Q: The surface in question is one face of a response regulator receiver domain from Flavobacterium, a small signalling domain. What does the binder, an antibody Fv, meet there? These are the sequences, with each antibody chain numbered straight through from its first residue.
Target: MKKHIFIIDDDPISIIILKKNLELIAISEEIVTFSNGKDAFNHLEKEYLKNEQYVIFLDINMPEMNGWEFLNKVEHLITSQNTSIYLLTSSINKADMEKAKQFLLIEKYLSKPICKEVLIEIKEKNKL
Starting design, heavy and light chains: VH: EVQLVESGGGLVKPGGSLKLSCAASGFTSGINIESWVRQTPEKRLEWVAMIDADMGFRYYPDSVKGRFTISRDNAKNTLYLQMSSLRSEDTAMYYCARTEFDEPRQYWGQGTLVTVSA VL: DIQMTQSPASQSASLGESVTITCLASQTVYNELAWYQQKPGKSPQLLIYAIDNLADGVPSRFSGSGSGTKFSFKISSLQAEDFVSYYCQQSYRLPYTFGGGTKLEIK

A model of the two together, with the target as the first chain:
């Protein structure tokens, strides 16, 4: 089964940190990055396949299409059966944590940067 | 232990060019971003270039974009800032800096002075 | 660009007193706010990151607070070495931008 890793974050420094941390834990899958939710949505709209696996790291706080708006747009396009979304924030708060529980697609709500131990858990859970 | 040492500053006329160097020593491995920060005579601080060469990442603010180029020589463990079309407002102390993200730490050099004057 | 408005530009105080410096961001920077110290003739040094996390080796008399667009930096029980300059910086959006600085002077 083909496996996809997406990073959706408008901060290039955050993308670099996460991509390098994934490589350090021996992730060999191609990591595709998007600097905004609109480009990520357009890509999924064209290329998403229900028989392939997707692990998506999604920043909440983006201009144009934030992480919540992205989730609402993909809700009817992708399924939690083959897609796991890790929702990222620079600041954990209770309201966003409760809102995240309403999305079946969201596997976990995490603070940036994601520590190596948590990334190892994500790798193991998704069999990457 | 860890050191960053800038060199290459000096007096240059408007429209001129200058290349700054930042020699790094004592660093181990780790995820990092290297950068140049300047401080004007009015004591204002500005990030003027950032690099991660492995990822092909380079960033410049509009104030210097097209005039400054950041680069790195991995064999020499040295960061560079090539400055061209210099203006009087580029007069500043130029620091190199390294931000490490594994145990979040930030290292700065001592600075090198660039004066752009007719 | 996100503008950081830092106040006051200068502040006089006595040893043992407490001072508070503020920064206002032109738009939300969430928790991506740092504080730097700069001694005369030296480079800036990171004191506080992500609003309220002390960098390694920074004394507990330094603290930060705030959120979104308004942030405060406090020094409790001022010591002689604290009478230097301080800057806030946002790291939410490139270009990362600094406040105009606050020079703390002994009275």
């Amino acid at each position: 089964m083909k496996k996809h890793i997406f990073i959706i974050d408008d901060d290039p420094i955050s993308i670099i940190i996460l991509k390098k941390n994934l490589e350090l834990i021996a992730i060999s899958e191609e990591i595709v990055t998007f600097s905004n939710g609109k480009d990520a949505f357009n890509h999924l709209e064209k290329e998403y396949l229900k028989n392939e696996q997707y692990v998506i790291f999604l920043d909440i706080n983006m201009p144009e299409m934030n992480g919540w708006e992205f989730l609402n747009k993909v809700e009817h396009l992708i399924t939690s059966q083959n897609t796991s979304i890790y929702l990222l924030t620079s600041s954990i708060n209770k309201a966003d944590m409760e809102k995240a529980k309403q999305f079946l697609l969201i596997e976990k709500y995490l603070s940036k940067p994601i520590c190596k131990e948590v990334l190892i858990e994500i790798k193991e859970k998704n069999k990457l | 232990e860890v050191q960053l040492v800038e060199s290459g500053g000096g007096l240059v006329k408007p429209g001129g060019s200058l290349k700054l160097s930042c020699a790094a020593s004592g660093f181990t491995s780790g995820i990092n971003i290297e950068s140049w920060v300047r401080q004007t005579p009015e004591k204002r601080l500005e990030w003027v270039a950032m690099i991660d060469a492995d990822m092909g990442f380079r960033y410049y603010p509009d104030s210097v974009k097209g005039r400054f180029t950041i680069s790195r020589d991995n064999a020499k463990n040295t960061l560079y800032l090539q400055m061209s079309s210099l203006r009087s407002e580029d007069t500043a102390m130029y620091y190199c800096a390294r931000t490490e993200f594994d145990e979040p730490r930030q290292y700065w050099g001592q600075g090198t002075l660039v004066t752009v004057s007719a | 660009d996100i503008q950081m408005t830092q106040s006051p530009a200068s502040q006089s105080a006595s040893l043992g007193e407490s001072v508070t410096i503020t920064c206002l961001a032109s738009q939300t920077v969430y928790n991506e706010l740092a504080w730097y110290q700069q001694k005369p003739g030296k480079s800036p040094q990171l004191l506080i990151y992500a609003i309220d996390n002390l960098a390694d080796g920074v004394p507990s008399r330094f603290s930060g607070s705030g959120s979104g667009t308004k942030f405060s930096f406090k020094i409790s029980s001022l010591q002689a070495e604290d009478f230097v300059s301080y800057y806030c910086q946002q790291s939410y959006r490139l270009p990362y931008t600094f406040g105009g600085g606050t020079k703390l002077e002994i009275k």

A: It meets a greasy helical stripe with charged and polar edges. Target residues P12, I13, I16 and I17 form the stripe, K19 and K20 sit beside it, and the loops nearby supply acidic D10 and D11 and polar N61, S90 and S91. In the starting design, heavy I31, I33, F57 and F101 cover the stripe, while heavy D52 and D54 pair with K20. The light chain handles the loops: Y30 and Y92 reach N61, N31 reaches S90, R93 pairs with D10, and L94 rests on P12. All of this is computation: none of these antibodies has been made or tested, and every structure and effect on binding is a prediction.

Q: Start with heavy F101, in CDR-H3. What does heavy F101Y do, adding a hydroxyl to the ring?

A: It performs on a par with the starting design in silico, so F101 stays. Heavy F101 packs against target I13 and I17, and Y101 covers the same two residues. The likely reason is that both side chains offer an aromatic ring to the isoleucines, and the extra hydroxyl finds no partner that would set it apart.

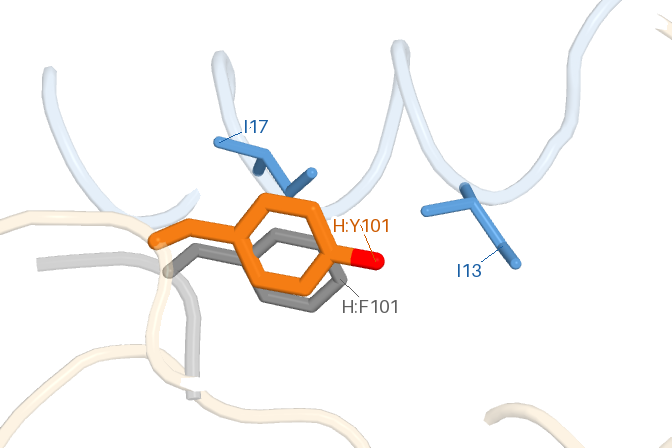
Close-up of heavy F101Y, with the old side chain in gray, the new one in orange and target residues I13 and I17 in blue. Dashes in these pictures mark polar contacts in a single prediction; the description keeps to bonds found in a majority of the models.

Q: On the light chain, Y96 sits in CDR-L3. What happens with light Y96I, an aliphatic side chain in place of an aromatic one?

A: It underperforms by a wide margin in silico, and Y96 is kept. Light Y96 only grazes target D11 and I13, so little direct contact is at stake. With I96, though, the model no longer settles on a trustworthy placement of the antibody. The contacts don't explain so large a drop; all that can be said is that isoleucine does not stand in for the tyrosine here.

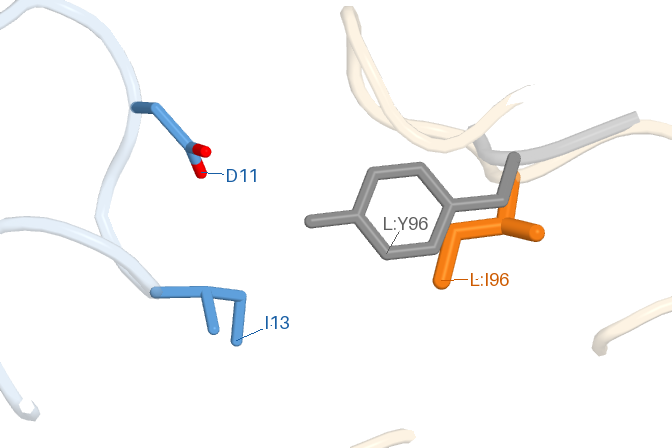
Close-up of light Y96I, with the variant laid onto the earlier design's pose and target residues D11 and I13 drawn.

Q: Next is light Y30 in CDR-L1, which hydrogen-bonds to target N61 and packs against it. What does light Y30E do?

A: It is predicted to improve binding, and E30 joins the working design. The shorter, charged side chain hydrogen-bonds to both N61 and S90 and also packs on S90. There is a price nearby: light E32 loses its packing on S90, and light Y92 loses its hydrogen bond to the backbone of N61. A plausible reading is that a compact acidic group suits these two polar residues better than a bulky ring does.

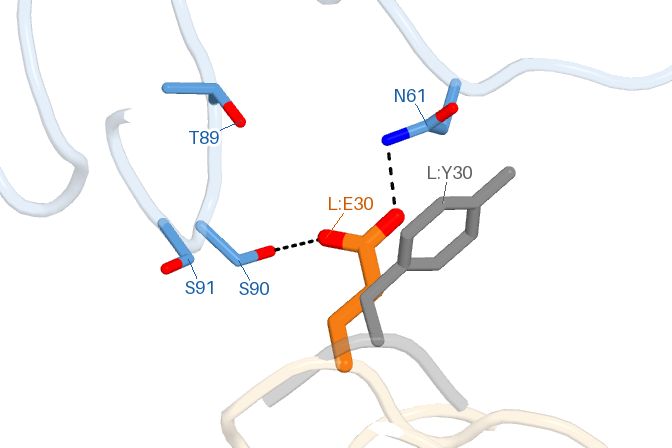
Close-up of light Y30E, with target residues N61, T89, S90 and S91 drawn.

Q: With light E30 in place, turn to light L94 in CDR-L3, which rests on target P12. What does the larger, aromatic light L94Y do?

A: It is predicted to impair binding severely, so the working design keeps L94. Leucine makes a small greasy contact with P12. With Y94, no reliable arrangement of the complex emerges, so there are no new contacts to compare. Tyrosine's size may be the problem, but that is only an inference.

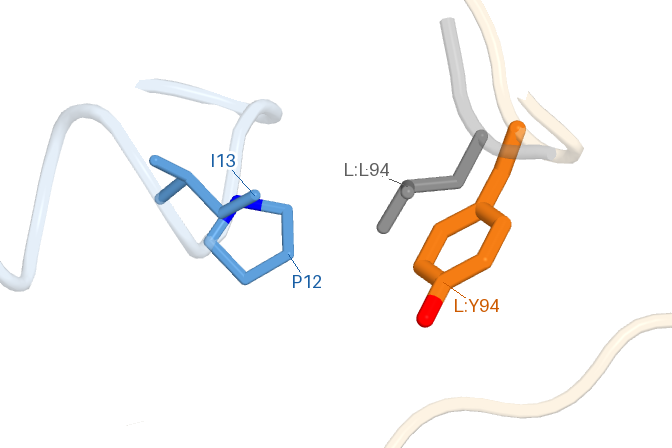
Close-up of light L94Y, with the variant laid onto the earlier design's pose and target residues P12 and I13 drawn.

Q: Light E32, in CDR-L1, now makes only marginal contact with target S90. What does light E32R do, turning a negative charge into a positive one?

A: It outperforms the working design in silico and is carried forward. Light R32 hydrogen-bonds to S90 and packs on it, where E32 did little. It also lies close to K112, a like charge that should count against it. One possible reason for the gain is that a negative charge has been removed from a neighbourhood that already holds the target's acidic D10 and D11.

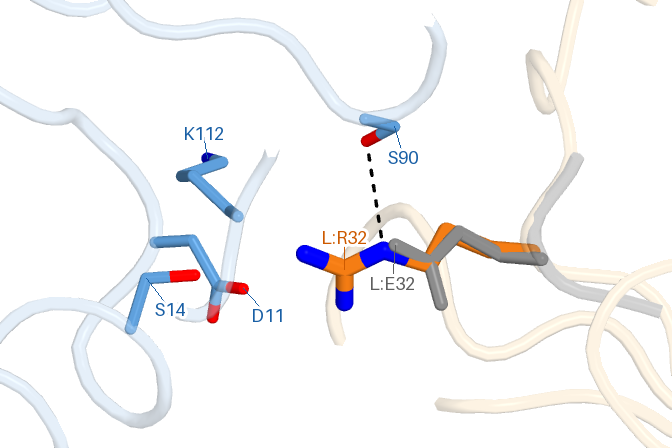
Close-up of light E32R, with target residues D11, S14, S90 and K112 drawn.

Q: The working design now has light E30 and R32. Light Y92, in CDR-L3, has only slight contact with target D11 and N61. What does light Y92R do?

A: It is predicted to improve binding, and R92 enters the working design. The arginine forms a salt bridge with D10 and a hydrogen bond to the backbone of N61. Its neighbour shifts as well: light R32 gives up its hydrogen bond to S90 and pairs with D11 instead. Opposite charges meeting at the acidic edge are the probable source of the gain.

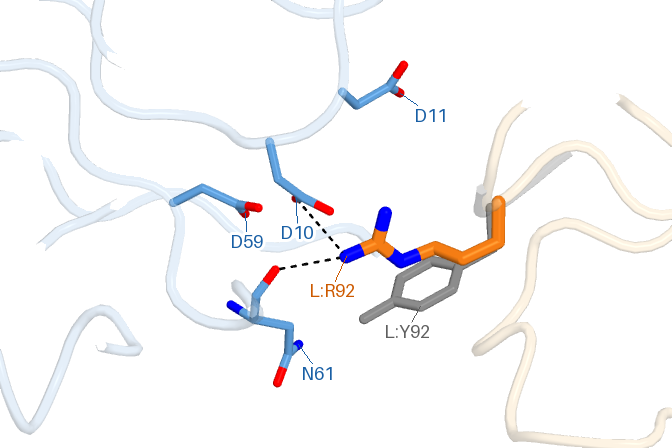
Close-up of light Y92R, with target residues D10, D11, D59 and N61 drawn.

Q: Back to the heavy chain, at A53 in CDR-H2. What does heavy A53Q do, with its longer, polar side chain?

A: It makes no real difference in silico, and A53 stays. Neither the alanine nor the glutamine holds a steady contact with the target, which fits the flat result.

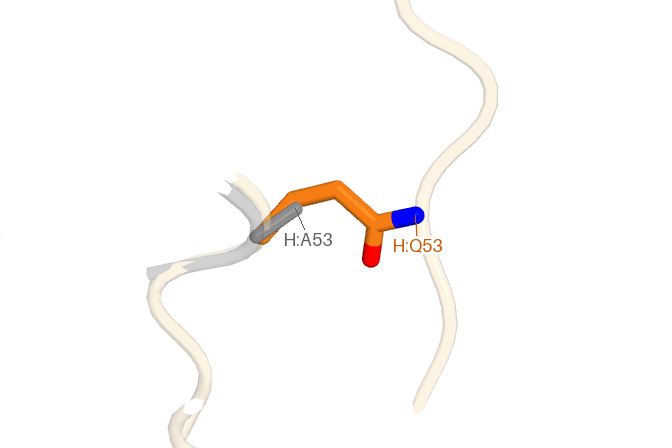
Close-up of heavy A53Q, where no target residue is close enough to be drawn.

Q: Heavy D52, also in CDR-H2, packs on target I16 and forms a salt bridge with K20. What does heavy D52L do, trading the charge for a greasy side chain?

A: It underperforms badly in silico, and the working design keeps D52. Heavy L52 packs on I13, but the salt bridge with K20 is gone. The surroundings change too: heavy I31 loses N21 and L24, heavy I33 loses I16, and heavy F101 picks up P113. Losing the acid that answers K20 is the likeliest cause, though the wider rearrangement may contribute.

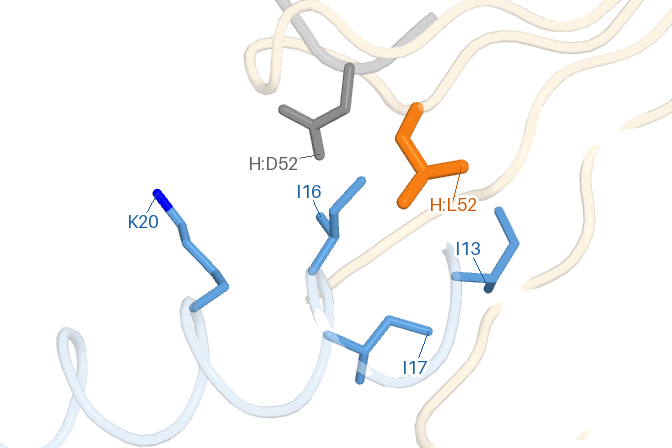
Close-up of heavy D52L, with target residues I13, I16, I17 and K20 drawn.

Q: Heavy I31, in CDR-H1, packs against target I17, K20, N21 and L24. What does the small, polar heavy I31S do?

A: It is predicted to impair binding heavily, so I31 remains. Serine keeps only faint contact with K20 and N21, and it no longer reaches I17 or L24. The simplest inference is that this spot needs greasy bulk, which serine lacks.

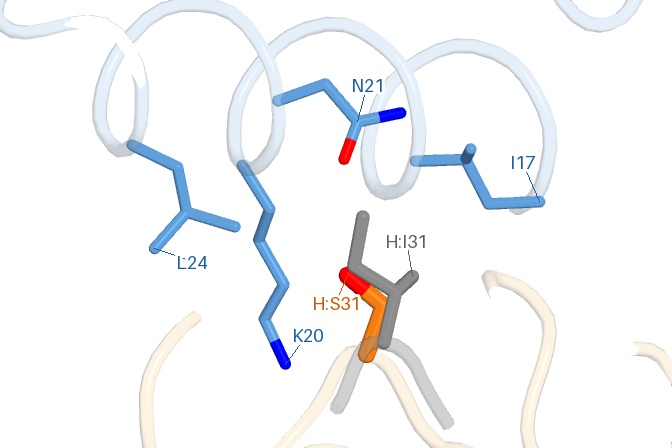
Close-up of heavy I31S, with target residues I17, K20, N21 and L24 drawn.

Q: Light R93, in CDR-L3, forms a salt bridge with target D10. What does the charge reversal light R93E do?

A: It underperforms the working design in silico, and R93 stays. The salt bridge disappears, and E93 finds no lasting contact of its own. A negative side chain facing the acidic D10 would be expected to be repelled rather than held.

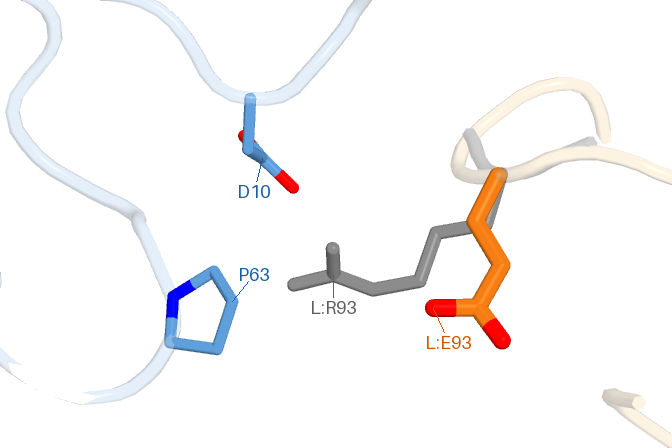
Close-up of light R93E, with target residues D10 and P63 drawn.

Q: Heavy F57, in CDR-H2, covers target P12, I13 and I16. What does heavy F57M do, keeping the side chain greasy but without the ring?

A: It falls far behind the working design in silico, and F57 is kept. Heavy M57 has no steady contact with the target. Heavy Y59 gains P12, but heavy I31 loses N21 and heavy M55 loses I16, while light R32 is no longer crowded by K112. Since methionine is greasy too, the inference is that the broad aromatic ring matters here, not just hydrophobic character.

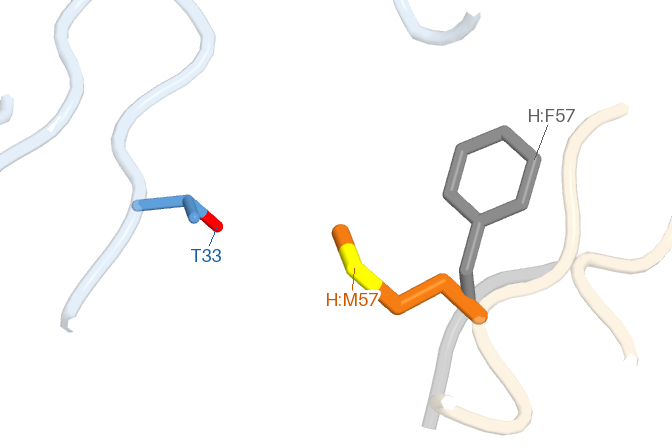
Close-up of heavy F57M, with the old binder laid onto the new pose and target residue T33 drawn.

Q: Return to heavy I31, this time with a milder change. What does heavy I31V do, one carbon shorter?

A: It comes out level with the working design in silico, and I31 stays. Heavy V31 still packs on I17 and K20 but gives up N21 and L24, while heavy D52 adds packing on K20. Valine is still a greasy, branched side chain, which probably explains why it holds up where serine does not.

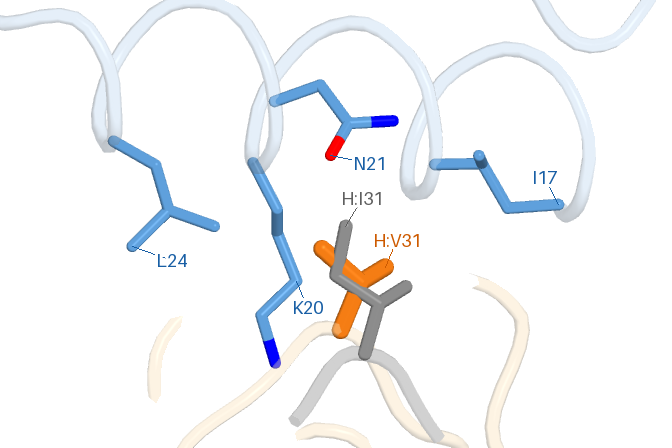
Close-up of heavy I31V, with target residues I17, K20, N21 and L24 drawn.

Q: Light L94 can also be made smaller. What does light L94V do?

A: It is predicted to impair binding severely, and L94 remains. Valine still packs on P12, and heavy M50 and light Y96 gain contacts with P12 and I13. Against that, heavy I31 loses N21 and L24, and heavy F57 loses I13. Size may again matter, since tyrosine also fails here, but the contacts don't fully account for so large a drop.

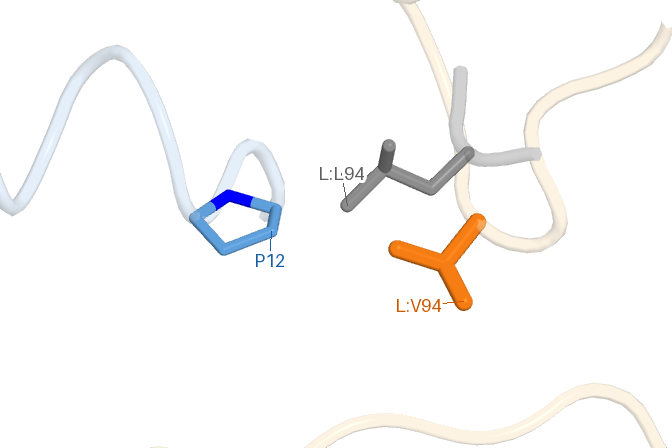
Close-up of light L94V, with target residue P12 drawn.

Q: Light E30 now has different neighbours from when it came in. What does light E30Y do, restoring the original tyrosine?

A: It underperforms in silico, so E30 holds its place. The glutamate hydrogen-bonds to and packs on both N61 and S90, whereas Y30 only packs on N61. This agrees with the earlier replacement in the other direction: a compact acid appears to serve these polar residues better than the ring.

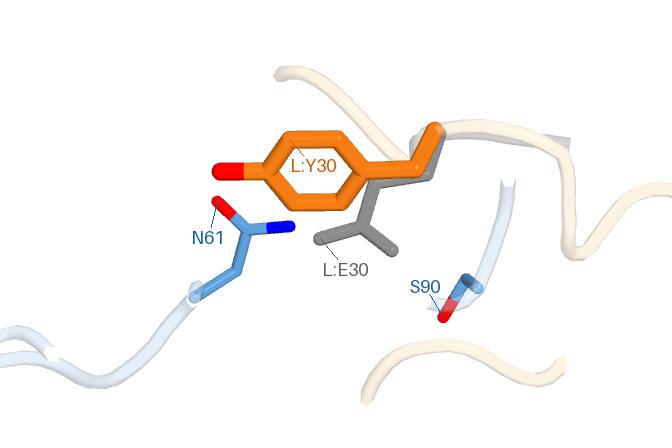
Close-up of light E30Y, with target residues N61 and S90 drawn.

Q: And light R32, which pairs with target D11 but sits near the like charge of K112? What does light R32L do?

A: It neither gains nor loses ground in silico, and R32 stays. Leucine gives up the salt bridge and the crowding by K112, and packs on S90 instead. The positive charge therefore looks dispensable, which fits the idea that removing the original glutamate mattered more than adding an arginine.

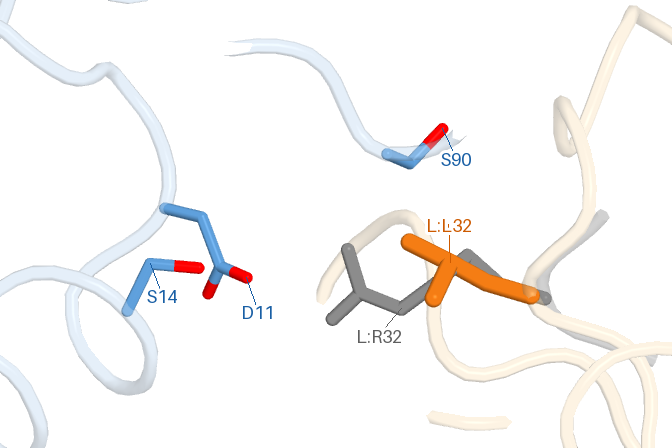
Close-up of light R32L, with target residues D11, S14 and S90 drawn.

Q: Which design stands at the end?

A: The one carrying light Y30E/E32R/Y92R, with the heavy chain unchanged. It is predicted to outperform the starting design by a wide margin, though its modelled interface earns only moderate confidence.
Final design, heavy and light chains: VH: EVQLVESGGGLVKPGGSLKLSCAASGFTSGINIESWVRQTPEKRLEWVAMIDADMGFRYYPDSVKGRFTISRDNAKNTLYLQMSSLRSEDTAMYYCARTEFDEPRQYWGQGTLVTVSA VL: DIQMTQSPASQSASLGESVTITCLASQTVENRLAWYQQKPGKSPQLLIYAIDNLADGVPSRFSGSGSGTKFSFKISSLQAEDFVSYYCQQSRRLPYTFGGGTKLEIK

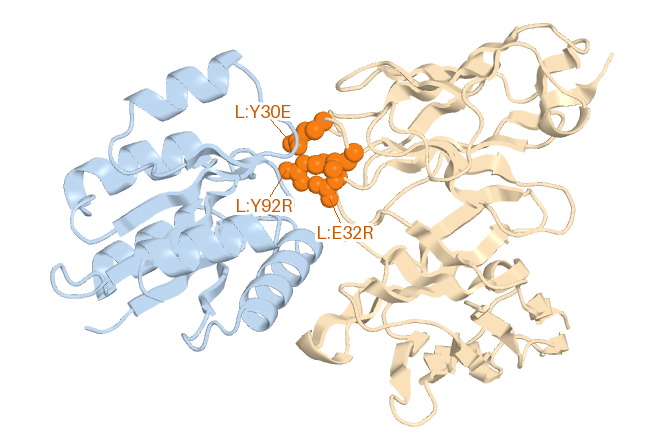
The whole final complex, with the target in pale blue, the binder in pale orange and the side chains that differ from the start as orange spheres.

Q: So what does this target want from a binder?

A: For the helical stripe, the predictions favor greasy side chains of the right shape. Heavy 31 should be aliphatic, with isoleucine and valine equivalent and serine far too small and polar. Heavy 57 favors phenylalanine over methionine, and heavy 101 accepts phenylalanine or tyrosine. Light 94 favors leucine over both tyrosine and valine. Beside the stripe, K20 calls for an acid at heavy 52, although the leucine tried there disturbed other contacts too.

At the loops, charge should be placed with care. Arginine is favored at light 92 and 93, near D10, and a glutamate at 93 is best avoided. A glutamate does suit light 30, where it meets N61 and S90. At light 32, arginine beats glutamate, and leucine matches arginine. Light Y96 is best left alone even though its contacts don't say why, and heavy 53 appears indifferent to the one change tried.